Interviewer: The starting design is a nanobody against profilin, an actin-binding protein, here from Sauria.

The target is: MAGWQSYVDNLMCDGCCQEAAIVGYCDAKYVWAATAGGIFQSITPVEIDMIVGKDREGFFTNGLTLGAKKCSVIRDSLYVDGDCTMDIRTKSQGGEPTYNVAVGRAGRVLVFVMGKEGVHGGGLNKKAYSMAKYLRDSGF

The starting binder is: QVQLVESGGGLVRTGGSLRLSCAASGSDSDIIGAKWYRQAPGLQREWIATILPDGYKRYASSVEGRFTGSRENEETVYLYLNNLEPEDTAVYYCEVMLVKRLDPYWGQGTQVTVSS

Co-folded model of the target and the binder:
């Protein structure tokens, strides 16, 4: 129960997200904190590598997974200065709803948020962007 | 509902030390992390220190080795200023992010004056 959980709690505090996470992508390449019981808690190093990898095209064709949940990539600006975000949507496999996911990249960590049903990607993107910028400006 | 107060500034001679305090009070005032800034007269605000909850601390090169940040408890952080020089004269501000608030909070600042 590290202090990193406080950042997850902050991302969750307005009620728009069903889960959030802080995930290391450098030397500490694993989930640092996540909402319990969600898929982000199970994100793997291989899945992290797909998110931060140099191939910025393959995931548009092949999708990717987060905690083994299949997802589509909607928009990628993860390495665009001034943005550093990525928009993702979960895929439905049995008639379940799809959920929007935003990723923000700081210097050492990724910020993940997943909206509740019906929550649009734009607000999630801003939330991930703002937290990632805060952490980047703080040395992460 | 949340009040953030910096304190601990004052007048000190070159080579002296001060401890600045940044304290949050009110409901839901638990601090996630804090950053310290300073602004000397006629200059832009300068970041000087970051203190995050897992013990991570980072300092601007101008103060590294002389200033040390610490977290006293969930509502209070400190900045220890050692071996002060006249160039350290400024108003010092803390910026905190709280667990249950989306936007960071700033204090009103505390004046540090270092005399020759």
């Amino acid at each position: 129960m590290a202090g990193w959980q406080s950042y997850v709690d902050n991302l969750m505090c307005d009620g728009c997200c069903q889960e959030a996470a802080i995930v290391g992508y450098c030397d500490a390449k694993y989930v640092w904190a996540a909402t319990a019981g969600g898929i982000f808690q199970s994100i793997t190093p291989v899945e992290i590598d797909m998110i931060v990898g140099k191939d910025r095209e393959g995931f548009f064709t092949n999708g990717l997974t987060l905690g083994a949940k299949k997802c589509s990539v909607i928009r990628d600006s993860l390495y665009v200065d001034g943005d550093c975000t990525m928009d993702i949507r979960t895929k439905s496999q049995g008639g379940e709803p799809t959920y929007n996911v935003a990723v923000g990249r700081a210097g050492r960590v990724l910020v993940f948020v997943m909206g509740k049903e019906g929550v649009h990607g734009g607000g999630l993107n801003k939330k991930a962007y703002s937290m990632a910028k805060y952490l980047r400006d703080s040395g992460f | 509902q949340v009040q953030l107060v910096e304190s601990g500034g004052g007048l000190v001679r070159t080579g002296g030390s001060l401890r600045l305090s940044c304290a949050a009070s009110g409901s839901d005032s638990d601090i996630i992390g804090a950053k310290w800034y300073r602004q000397a007269p006629g200059l832009q605000r300068e970041w000087i220190a970051t203190i995050l909850p897992d013990g991570y601390k980072r300092y601007a090169s101008s103060v590294e080795g002389r200033f040390t940040g610490s977290r006293e408890n969930e509502e209070t952080v400190y900045l220890y200023l050692n071996n002060l020089e006249p160039e350290d004269t400024a108003v010092y501000y803390c910026e905190v992010m709280l667990v249950k608030r989306l936007d960071p909070y700033w204090g009103q600042g505390t004046q540090v004056t270092v005399s020759s």

How does it sit?

Designer: Every structure and binding effect here is computed, not measured. Numbering runs sequentially along each chain, with no antibody scheme. In the binder's CDR1, Ile32 lies against target Ser6, Tyr7 and Asn10 on the N-terminal helix, while Lys35 meets target Tyr134 and Ser138 on the C-terminal helix. CDR2 reaches both ends of the target chain, including Trp4 and Phe140. In CDR3, Met97 spans the two helices.

Interviewer: Would the binder bind better or worse after p.Arg101Pro?

Designer: Worse, by prediction. The backbone of binder Arg101 hydrogen-bonds to target Asn10, whereas the mutant cannot be placed reliably. Proline lacks an amide hydrogen and restricts the backbone, which may disturb this loop.

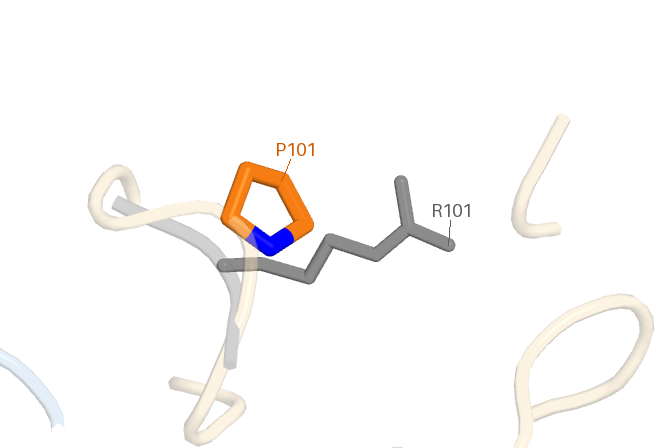
The p.Arg101Pro site, with the old side chain gray and the new orange; target residues, blue in close-ups, are too distant to appear. Each close-up shows one of several predicted models, with close polar atoms joined by dashes; the text follows the consensus of the predictions, so the two can differ.

Interviewer: Relative to the running best, is p.Leu52Tyr a tighter or looser binder?

Designer: Looser, as modelled. Binder Leu52 rests against target Phe140, and with tyrosine no dependable arrangement emerges. The larger, more polar ring may not fit.

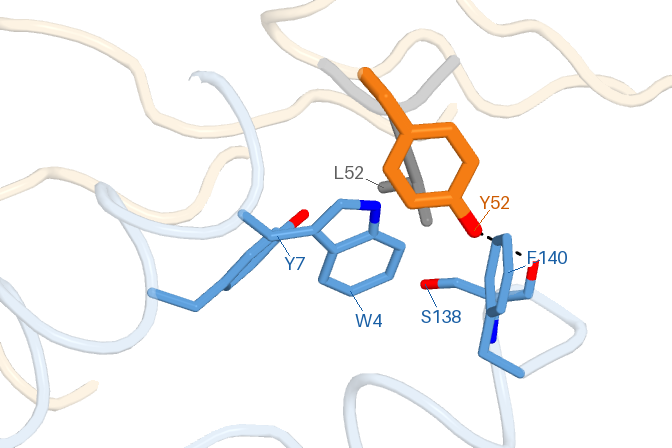
The p.Leu52Tyr site with target Trp4, Tyr7, Ser138 and Phe140.

Interviewer: Does p.Leu98Phe with p.Arg101Tyr leave affinity intact?

Designer: Yes, predicted affinity is about the same, so the start remains the running best. Both binder positions still bond to target Asn10 through their backbones, which plausibly explains the tolerance.

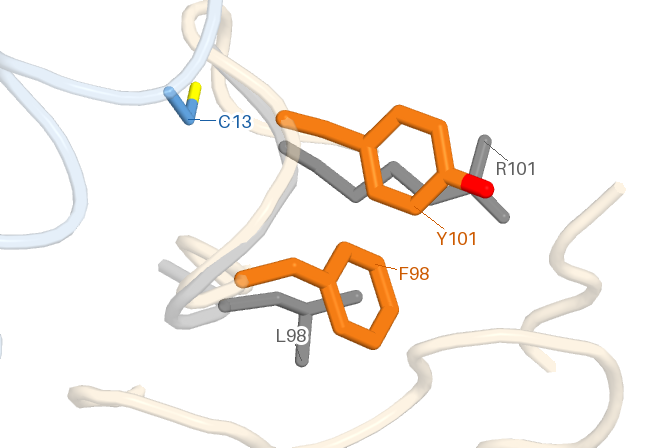
Replacements p.Leu98Phe and p.Arg101Tyr with target Cys13.

Interviewer: Is p.Pro53Val predicted to strengthen or weaken binding?

Designer: To strengthen it greatly, and it is carried forward. Valine, like proline, contacts target Gly3 and Tyr7. Elsewhere, binder Ile32 gains a backbone hydrogen bond to target Tyr7, and binder Tyr56 bonds to the target's Ser138 backbone, although binder Asp54 loses its bond to target Trp4. Removing proline's constraint may let the loops settle better.

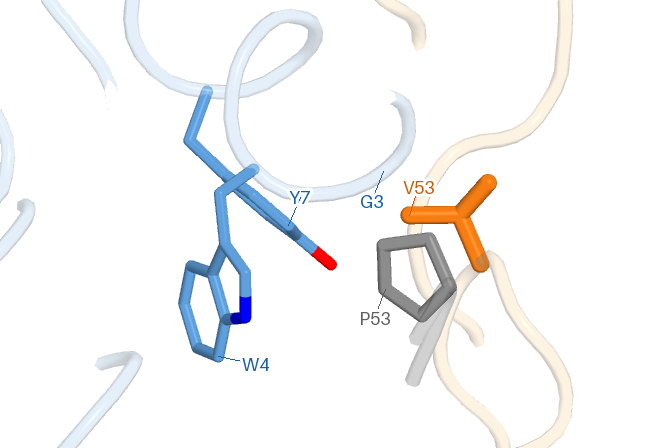
The p.Pro53Val site with target Gly3, Trp4 and Tyr7.

Interviewer: Does binding get worse or better with p.Arg101Ser?

Designer: Worse, the prediction says, so arginine stays. The backbone bond to target Asn10 survives, but binder Met97 loses contact with target Tyr7 and Met131. Since tyrosine was tolerated at binder position 101, a large side chain may help position CDR3.

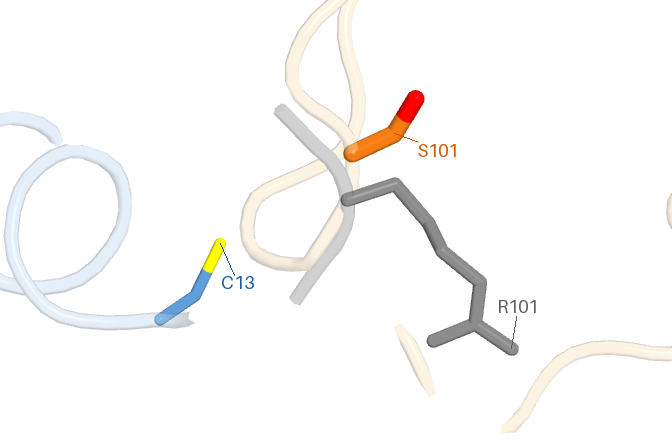
The p.Arg101Ser site with target Cys13.

Interviewer: Would it bind better or worse after p.Tyr56Phe with p.Lys100Asp?

Designer: Better, as computed, and both join the running best. Binder Phe56 keeps contact with target Phe140 but gives up the bond to target Ser138. Binder position 100 only grazes target Cys13, before and after the charge reversal. These contacts don't explain the gain or show which replacement supplies it.

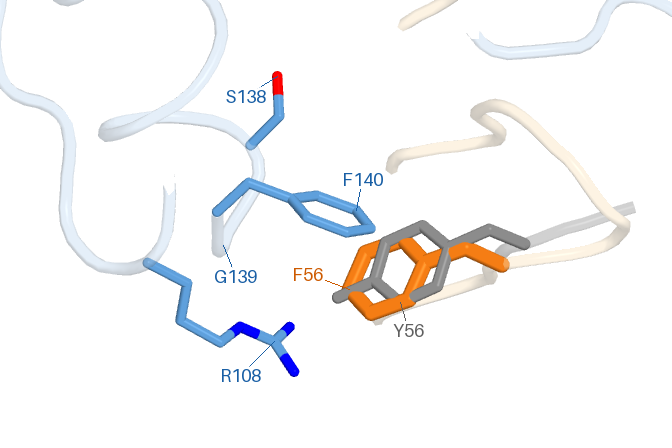
The p.Tyr56Phe site with target Arg108, Ser138, Gly139 and Phe140.

Interviewer: Is the mutant with p.Ile32Val and p.Arg101Ser tighter or looser than the running best?

Designer: Far looser, by prediction, with no trustworthy placement. Binder Ile32 otherwise touches target Ala2, Ser6, Tyr7 and Asn10, and binder Arg101 bonds to that same Asn10. Serine was already unfavorable alone, and shortening the isoleucine may add to the damage.

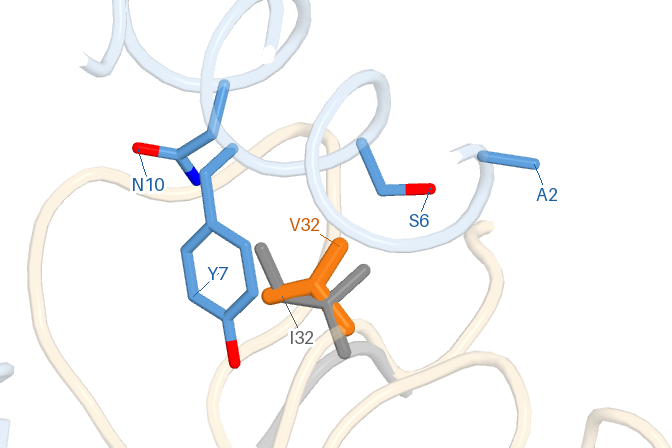
The p.Ile32Val site with target Ala2, Ser6, Tyr7 and Asn10.

Interviewer: Does p.Ile31Asn with p.Ile32Arg leave affinity intact?

Designer: No, predicted affinity drops sharply, and the binder's position becomes uncertain. Binder Ile31 merely brushes target Ala2, while binder Ile32 nestles against the N-terminal helix. I suspect the long, charged arginine fits poorly, though the replacements aren't separated.

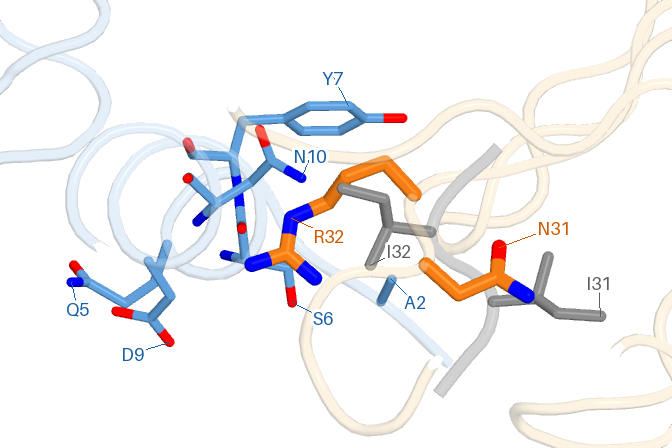
Replacements p.Ile31Asn and p.Ile32Arg, laid onto the earlier design's pose, with target residues including Ala2, Ser6, Tyr7 and Asn10.

Interviewer: Is p.Met97Leu predicted to strengthen or weaken binding?

Designer: To strengthen it, making a new running best. Binder Met97 touches target Met131 and Tyr134; leucine keeps only Tyr134, while binder Leu102 gains contact with target Lys127. A less flexible hydrophobic side chain may seat the loop better despite its shorter reach.

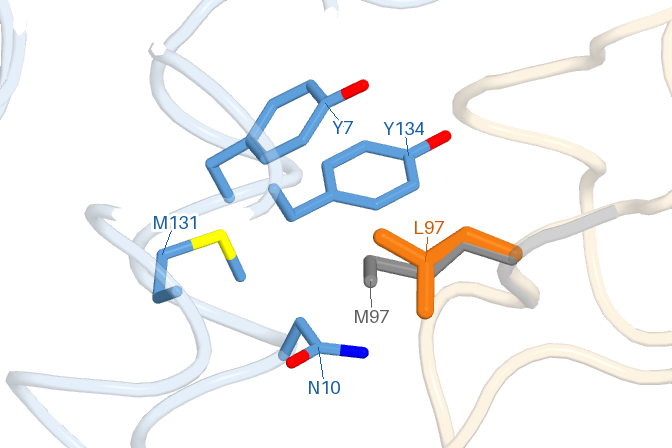
The p.Met97Leu site with target Tyr7, Asn10, Met131 and Tyr134.

Interviewer: Can you tell me whether binding gets worse or better with p.Val53Ile and p.Phe56Gln?

Designer: It is expected to get much worse. Binder Ile53 retains target Gly3 and Tyr7 but loses Ala2 and Trp4, and binder Gln56 leaves target Phe140 without finding a stable partner. Binder Leu52 and Leu102 also lose target Tyr134 and Lys127, respectively. Extra bulk at 53, polarity at 56, or both could be responsible.

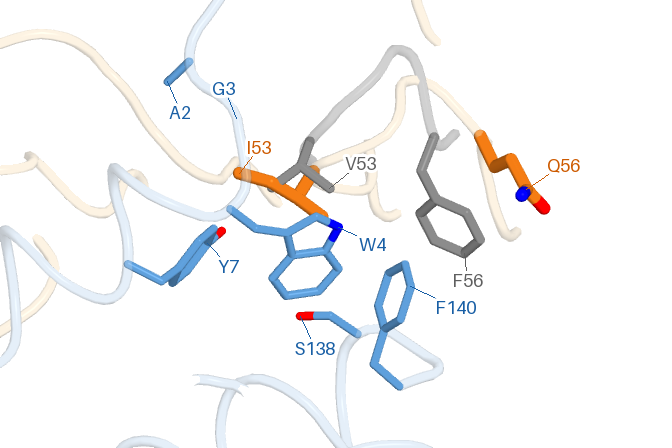
Replacements p.Val53Ile and p.Phe56Gln with target residues including Gly3, Trp4, Tyr7 and Phe140.

Interviewer: Would it bind better or worse after p.Arg58Asn?

Designer: Far worse, as modelled. Binder Arg58 hydrogen-bonds to the target backbone at Asp137, and asparagine bonds at Ser138 instead. Binder Leu52 loses target Tyr134 and Ser138, and binder Val53 loses target Trp4. Arginine's length may let it bond without displacing CDR2.

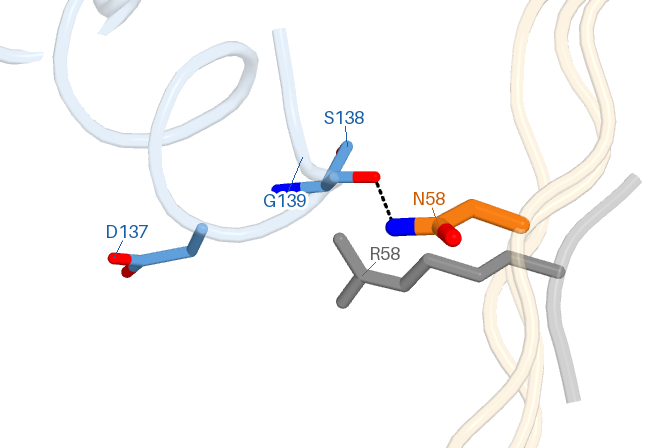
The p.Arg58Asn site with target Asp137, Ser138 and Gly139.

Interviewer: Relative to the running best, is p.Phe56Ile tighter or looser?

Designer: Neither; predicted affinity is similar, and phenylalanine stays. Isoleucine keeps target Phe140 and adds Trp4, and binder Asp54 bonds to the target's Gly3 backbone. However, binder Leu52, Val53 and Glu74 lose target Tyr134, Trp4 and Met1, respectively. An aromatic ring seems optional here.

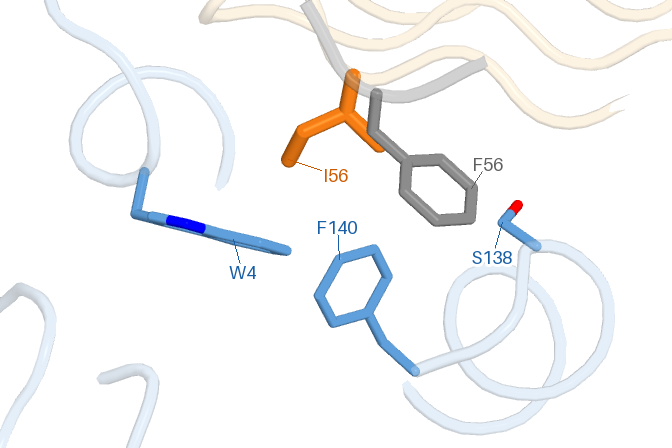
The p.Phe56Ile site with target Trp4, Ser138 and Phe140.

Interviewer: Does p.Ile32Gln leave affinity intact?

Designer: No, computed affinity falls steeply. Binder Ile32 fits against target Ala2, Ser6, Tyr7 and Asn10, but the glutamine mutant has no reliable placement. This lone replacement suggests the patch needs a well-fitting hydrophobic side chain.

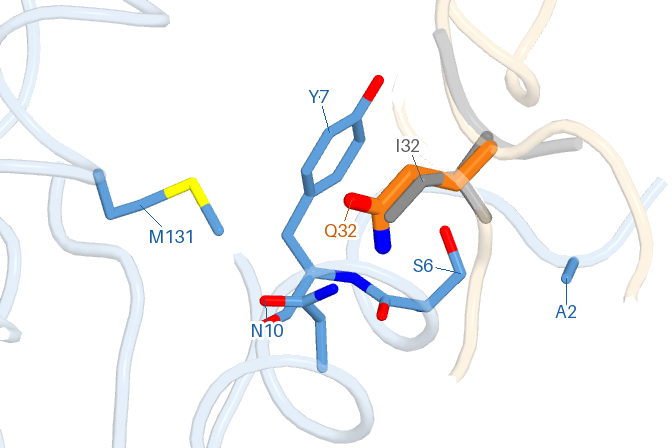
The p.Ile32Gln site with target Ala2, Ser6, Tyr7, Asn10 and Met131.

Interviewer: Is p.Phe56Tyr predicted to strengthen or weaken binding?

Designer: Neither; predicted binding stays about the same, so it isn't kept. Tyrosine still meets target Phe140 and restores the bond to the target's Ser138 backbone, while binder Glu74 loses target Met1. This hints that binder Asp100 contributed to the earlier paired gain, though the background now differs.

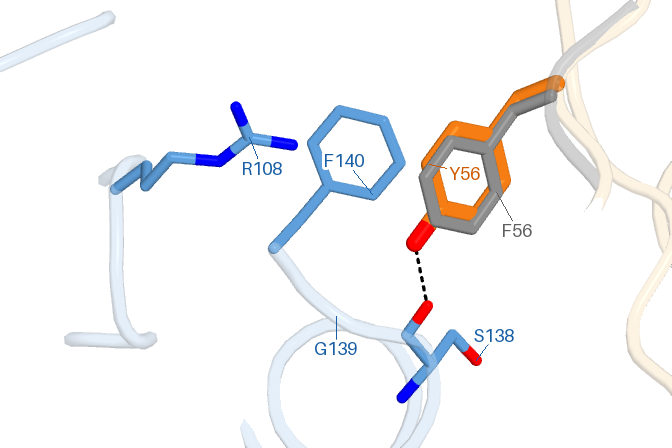
The p.Phe56Tyr site with target Arg108, Ser138, Gly139 and Phe140.

Interviewer: Does binding get worse or better with p.Ile32Leu and p.Lys35Met?

Designer: Much worse, by prediction. Binder Leu32 loses target Ala2, and binder Met35 touches target Tyr134, Asp137 and Ser138 without lysine's hydrogen bond to Ser138. Binder Gly33 and Thr50 gain hydrogen bonds and Leu97 gains packing, but binder Leu52, Val99 and Leu102 lose contacts. Altered branching or the missing lysine could each matter.

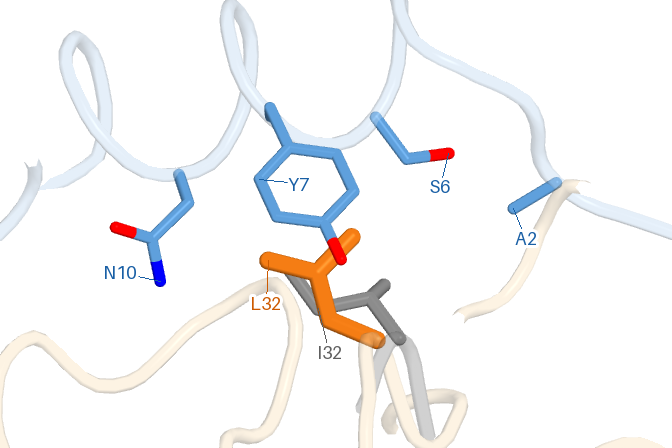
The p.Ile32Leu site with target Ala2, Ser6, Tyr7 and Asn10.

Interviewer: Which design is best overall?

Designer: The one carrying p.Pro53Val, p.Tyr56Phe, p.Met97Leu and p.Lys100Asp. It is predicted to bind far better than the start, with a confidently modelled interface.

Its sequence is: QVQLVESGGGLVRTGGSLRLSCAASGSDSDIIGAKWYRQAPGLQREWIATILVDGFKRYASSVEGRFTGSRENEETVYLYLNNLEPEDTAVYYCEVLLVDRLDPYWGQGTQVTVSS

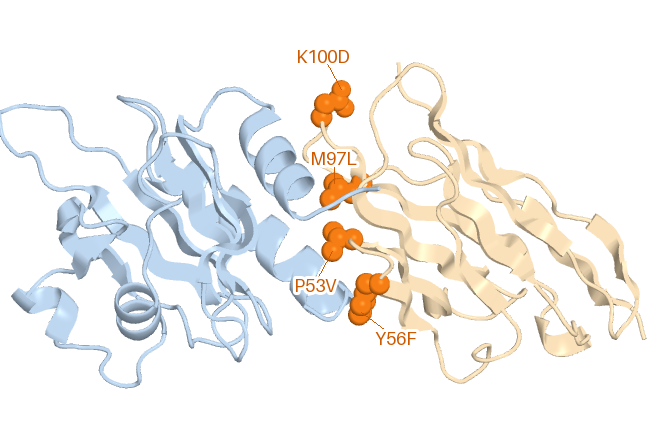
The final complex, with the target pale blue, the binder pale orange and side chains that differ from the start as orange spheres.

Interviewer: What does this target want from a binder?

Designer: The predictions favor closely fitted hydrophobic side chains across its terminal helices and chain ends. On the binder, that means isoleucine at 32 and valine at 53 around target Tyr7, leucines at 52 and 97 against target Tyr134, and phenylalanine, tyrosine or isoleucine at 56 beside target Phe140.

They also favor keeping the binder's long hydrogen-bond donors, Lys35 and Arg58, near target Ser138 and Asp137, along with binder Asp100, whose role is unexplained. Binder positions 98 and 101 hold target Asn10 through their backbones and accept aromatic side chains.

In the binder, they disfavor polar residues at 32, tyrosine at 52, asparagine at 58, and proline or serine at 101. Even conservative replacements of Ile32 or Val53 deserve caution, although that evidence comes only from double mutants.